Design review of an antibody Fv against a Nocardia DUF3263 protein

The starting design was an antibody Fv that sat across a patch of helices and connecting loops on a DUF3263 domain-containing protein from Nocardia, held mostly by its heavy chain. All structures here were computed rather than measured, so every effect on binding is a prediction.

Target: MNYDSSWVRSSMSQLGFLQSARSIDAELGPLIDFAIRWAPFGGADCGDLLISFGVGRRSFVEMVHAGLRPRRTDNQQVRWLKRRLLDALASAWHVDTAASPGSVR

Starting design: VH: QVQLVQSGAEVKKPGSSVKVSCKASGYTFSKNVISWVRQAPGQGLEWMGRIGLLISNTNYAQKFQGRVTITADKSTSTAYMELSSLRSEDTAVYYCARIVDLTDHSFALLYWGQGTTVTVSS VL: QSVLTQPPSASGTPGQRVTISCSGSSSNIGAGGANWYQQLPGTAPKLLIYDNNKRPRGVPDRFSGSKSGTSASLAISGLQSEDEADYYCAAYDDSLETWVFGGGIKLTVL

Binder residues carry H: or L: for the heavy or light chain, target residues have no prefix, and numbering is sequential along each chain. In CDR-H2, H:R50 and H:N57 hydrogen-bonded to the backbone of G54 and F53, respectively, while H:L54 and H:I55 lay against P30 and F53. H:V33 in CDR-H1 met F53 and G54. CDR-H3 covered the helix bearing L50 and I51 with H:I99, H:D101 and H:F107, and H:H105 hydrogen-bonded to D45. In CDR-L3, L:Y92 touched L50, L:D94 formed a salt bridge with R105, and L:E97 hydrogen-bonded to S59 and the G56 backbone. Each candidate was built on and compared with the best design so far, called the template.

The replacement L:G32→Y increased predicted affinity. The glycine in CDR-L1 had made no consistent contact, whereas the tyrosine rested against C46, probably covering surface that had been left open. This candidate became the template.

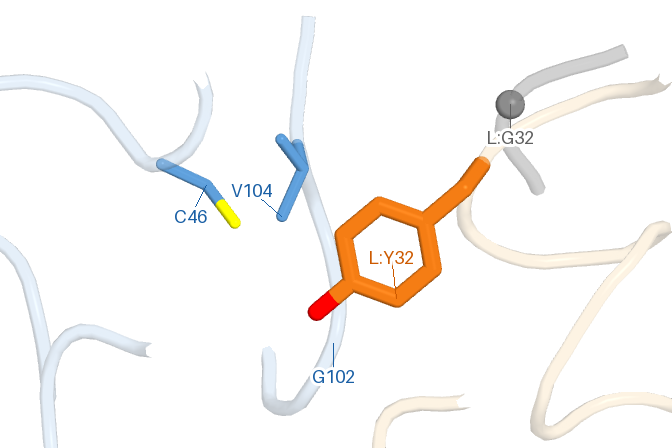
L:G32→Y with target C46, G102 and V104, showing the old residue in gray, the new side chain in orange and the target's residues in blue. Dashes in these pictures mark polar contacts in a single prediction; some don't hold up in repeat predictions, and the text doesn't count them.

H:N32→S outperformed the template in silico and was kept. Both side chains only grazed I51 from CDR-H1, so direct contacts did not explain the gain. Elsewhere, L:Y92 came into contact with C46, which may reflect a small change in how the Fv sat.

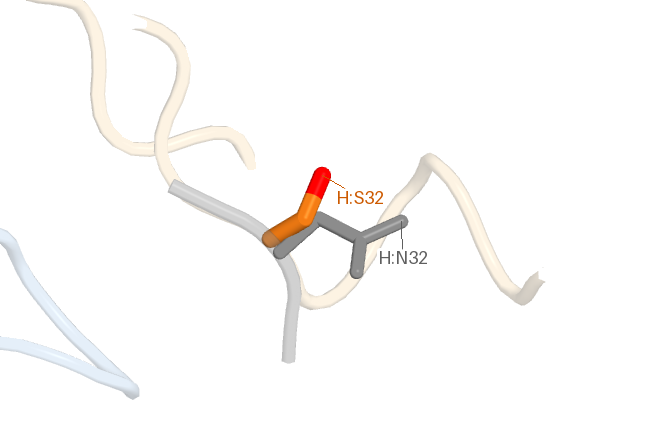
H:N32→S, with no target residue near enough to be drawn.

With H:N57→P, predicted affinity decreased sharply. The asparagine had hydrogen-bonded to the F53 backbone and leaned on M63, and the proline candidate could not be placed reliably on the target. Proline cannot donate a hydrogen bond and restricts the backbone, either of which could have unsettled CDR-H2.

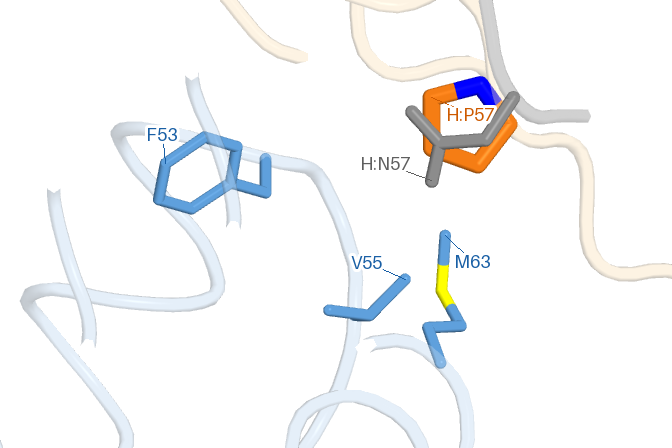
H:N57→P with target F53, V55 and M63.

H:L54→W + H:I99→L underperformed by a wide margin in silico. The tryptophan kept the leucine's contacts with S52 and F53 and also reached P30 and F34. H:L99 still met L50 and I51, while L:Y92 left C46. Wider contact did not mean a better fit, although the loss could not be assigned to either replacement.

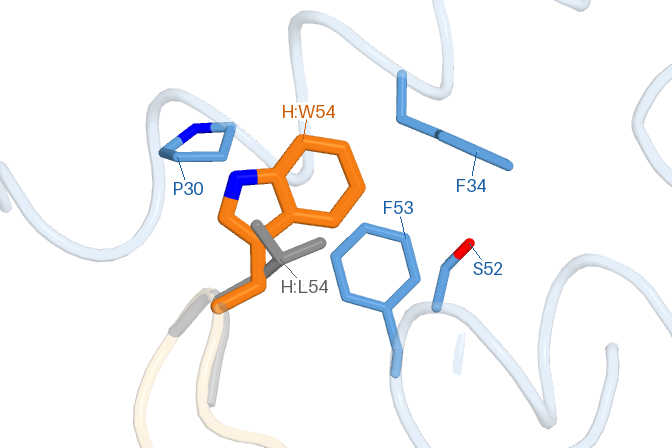
H:L54→W with target P30, F34, S52 and F53.

H:I55→V was expected to hurt binding. The isoleucine had reached into a hydrophobic patch formed by L28, P30, L31, F53 and M63, of which valine retained only F53. Being one carbon shorter apparently left it unable to span the patch.

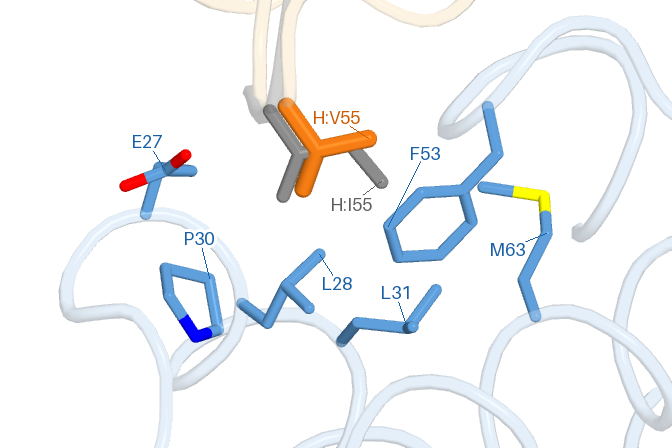
H:I55→V with target E27, L28, P30, L31, F53 and M63.

For H:R50→D + H:N57→E, predicted affinity decreased greatly. The original side chains had hydrogen-bonded to the backbone at G54 and F53, and no dependable binding arrangement emerged without them. Carboxylates cannot ordinarily donate hydrogen bonds to backbone carbonyls, a plausible cause, though the effects of the two replacements were not separated.

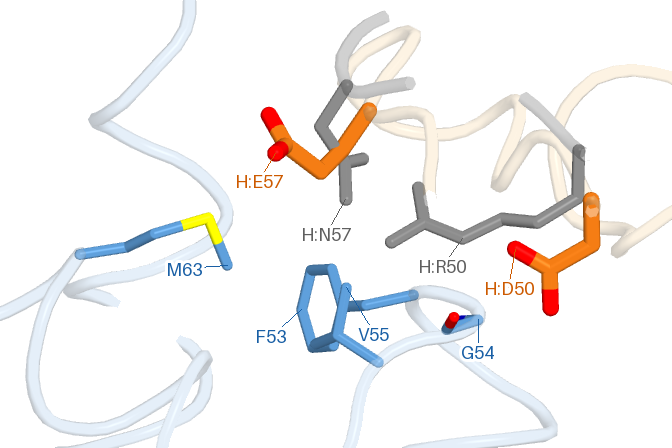
H:R50→D and H:N57→E with target F53, G54, V55 and M63.

The candidate carrying H:F107→N + L:E97→T badly underperformed in silico. The phenylalanine had covered G47, L50 and I51, but asparagine met only L50. Threonine merely brushed S59, where glutamate had made a hydrogen bond. H:I99 also lost L50, and L:Y92 lost C46. Nonpolar coverage and a polar contact were reduced together, so either could have been responsible.

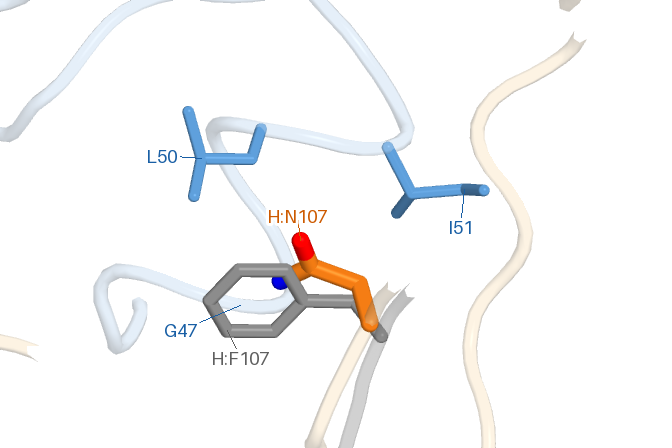
H:F107→N with target G47, L50 and I51.

H:R50→H + H:I99→T decreased predicted affinity. Histidine preserved the hydrogen bond to the G54 backbone, but threonine scarcely reached I51, where isoleucine had lain against both L50 and I51. L:Y92 again left C46. The smaller, more polar residue in CDR-H3 was a reasonable suspect, though the histidine may also have carried a cost.

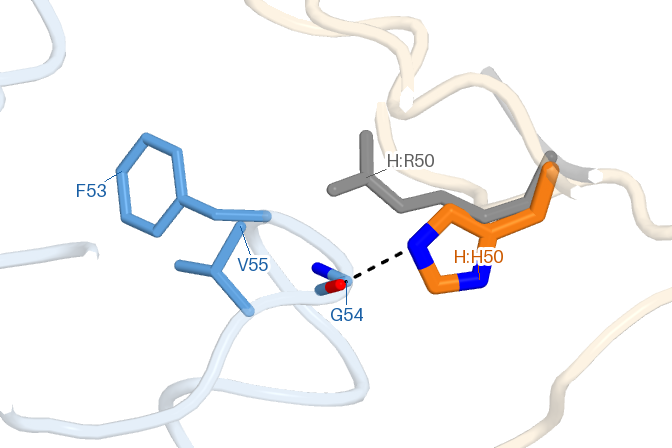
H:R50→H with target F53, G54 and V55.

L:Y32→G was expected to hurt binding severely. Restoring the glycine removed this position's contact with C46, and a new hydrogen bond from H:H105 to D48 did not compensate. The result supported the earlier inference that a ring here covers useful surface.

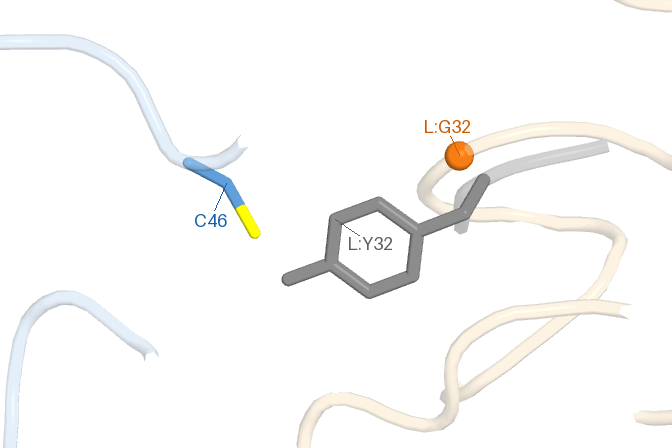
L:Y32→G with target C46.

After H:R50→F + L:Y92→L, predicted affinity decreased steeply. In the template, arginine had bonded to the G54 backbone and tyrosine had touched C46 and L50. The candidate's placement was too uncertain for new contacts to be read. Phenylalanine cannot supply arginine's hydrogen bond and leucine lacks tyrosine's broad face, so both could have contributed.

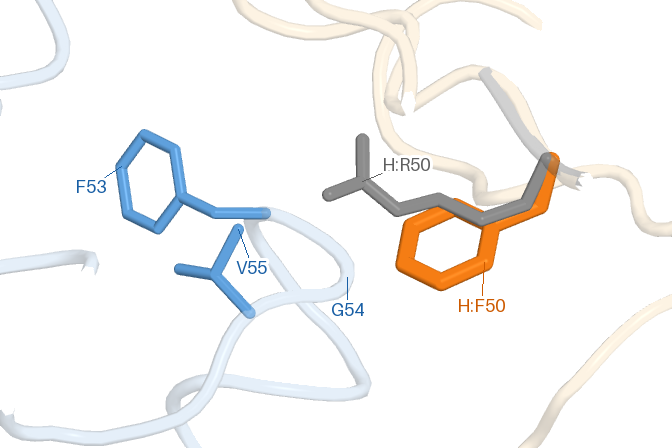
H:R50→F laid onto the template's pose, with target F53, G54 and V55.

H:I55→V + L:Y32→F underperformed the template in silico. Valine again kept only F53 from the hydrophobic patch, while phenylalanine met C46 as tyrosine had. Since the valine alone had produced a similar setback, it could account for this one, and the value of the tyrosine hydroxyl remained unclear.

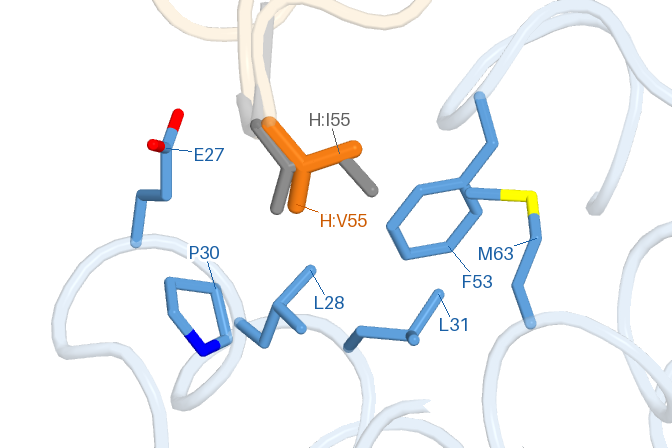
H:I55→V beside target E27, L28, P30, L31, F53 and M63.

L:E97→S brought a large decrease in predicted affinity. Serine still hydrogen-bonded to S59, and although L:Y92 lost C46, the contacts did not readily explain so large an effect. Glutamate's length or negative charge may matter beside a helix that carries R58. The threonine tried earlier also lacked both.

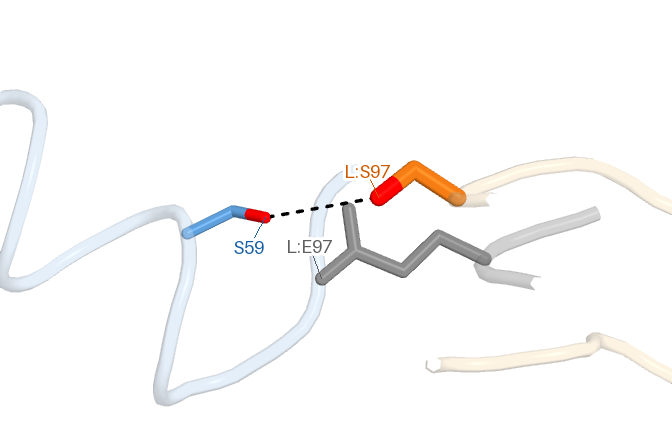
L:E97→S with target S59.

H:D101→L was expected to help binding and was carried forward. The aspartate had touched I51 but sat close to the similarly charged D48. Leucine kept I51 and added G47, while H:V33 gained I51 and H:F107 gained C46. The replacement probably relieved repulsion and gave this helix face a better nonpolar partner.

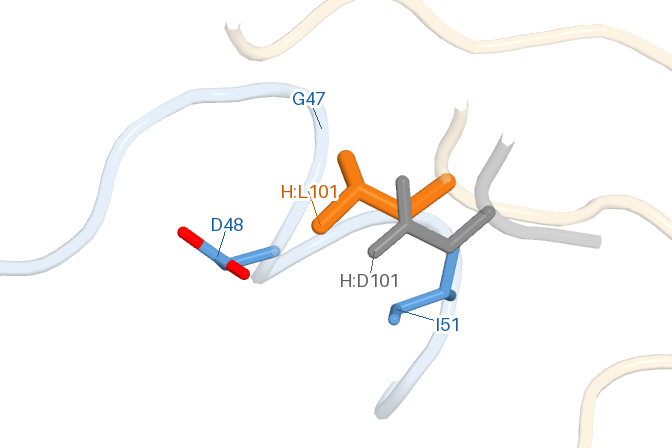
H:D101→L with target G47, D48 and I51.

H:I55→L + L:Y32→D underperformed the new template heavily in silico. Leucine held L31 and F53 but missed L28 and P30, and aspartate only skimmed C46. H:V33 also lost F53, H:L54 lost S52 and H:N57 lost M63. New hydrogen bonds from H:H105 to D48 and from L:E97 to the S59 backbone did not offset this. Altered branching, the missing ring or both may have spoiled the fit.

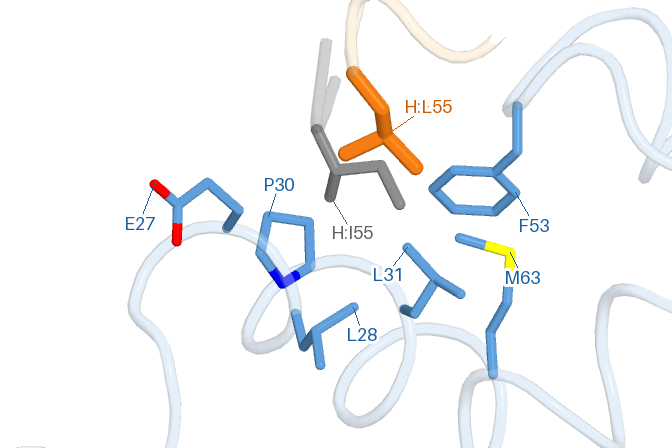
H:I55→L with target E27, L28, P30, L31, F53 and M63.

With H:S106→G + L:Y92→W, predicted affinity increased, and both entered the template. Neither serine nor glycine made lasting contact from CDR-H3. Tryptophan stayed against L50 but gave up tyrosine's contact with C46, so that contact was evidently dispensable here. A broader ring over L50 or a more accommodating loop might explain the gain, but the contacts did not settle it.

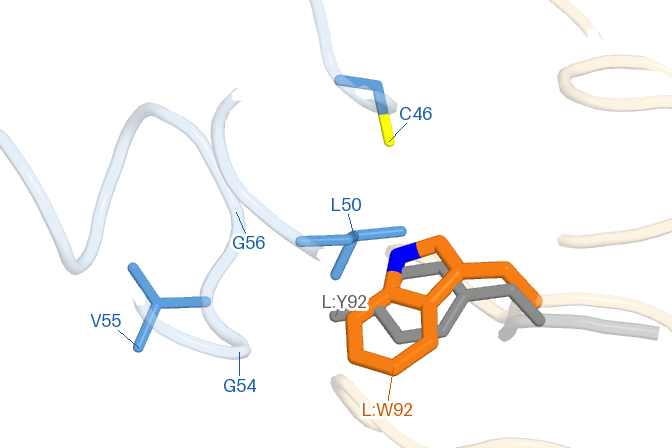
L:Y92→W with target C46, L50, G54, V55 and G56.

H:H105→Y left predicted affinity essentially unchanged, and the template kept its histidine. Either ring made only glancing contact with D45, suggesting that this CDR-H3 position contributed little in this arrangement.

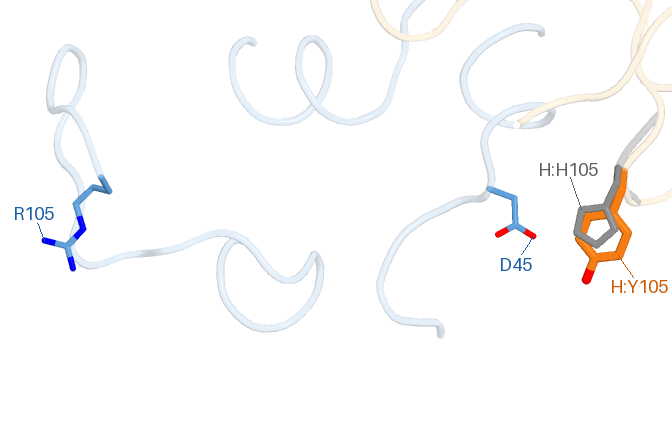
H:H105→Y with target D45 and R105.

The best design overall combined H:N32→S + H:D101→L + H:S106→G + L:G32→Y + L:Y92→W. It far outperformed the starting design in silico, and its interface was modelled with confidence.

Final design: VH: QVQLVQSGAEVKKPGSSVKVSCKASGYTFSKSVISWVRQAPGQGLEWMGRIGLLISNTNYAQKFQGRVTITADKSTSTAYMELSSLRSEDTAVYYCARIVLLTDHGFALLYWGQGTTVTVSS VL: QSVLTQPPSASGTPGQRVTISCSGSSSNIGAYGANWYQQLPGTAPKLLIYDNNKRPRGVPDRFSGSKSGTSASLAISGLQSEDEADYYCAAWDDSLETWVFGGGIKLTVL

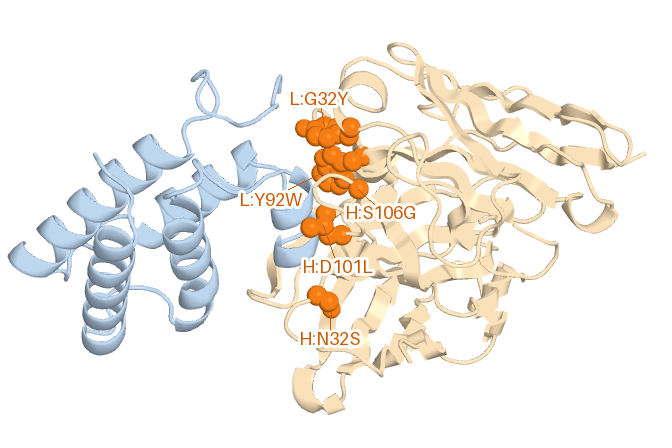
The whole final complex, with the target in pale blue, the binder in pale orange and the side chains that differ from the start as orange spheres.

For this target, the predictions favored a binder that combined backbone hydrogen bonds with closely fitted nonpolar side chains. H:R50 and H:N57 supplied the bonds at G54 and F53, flanked by H:V33 and H:L54. The patch around L28, P30, L31 and F53 was best served by isoleucine at H:55. Along the helix from C46 to I51, the preferred set was hydrophobic H:I99, H:L101 and H:F107, with aromatic rings at L:32 and L:92. Glutamate was favored at L:97, facing S59. H:S32 and H:G106 belonged to the best design but had no clear interface role.

The predictions argued against an acidic residue at H:101 near D48, proline at H:57, glycine at L:32 and shorter side chains at H:55 or L:97. Paired replacements gave less certain warnings against removing the hydrogen-bond donors in CDR-H2, enlarging H:L54, or placing small polar residues over L50 and I51.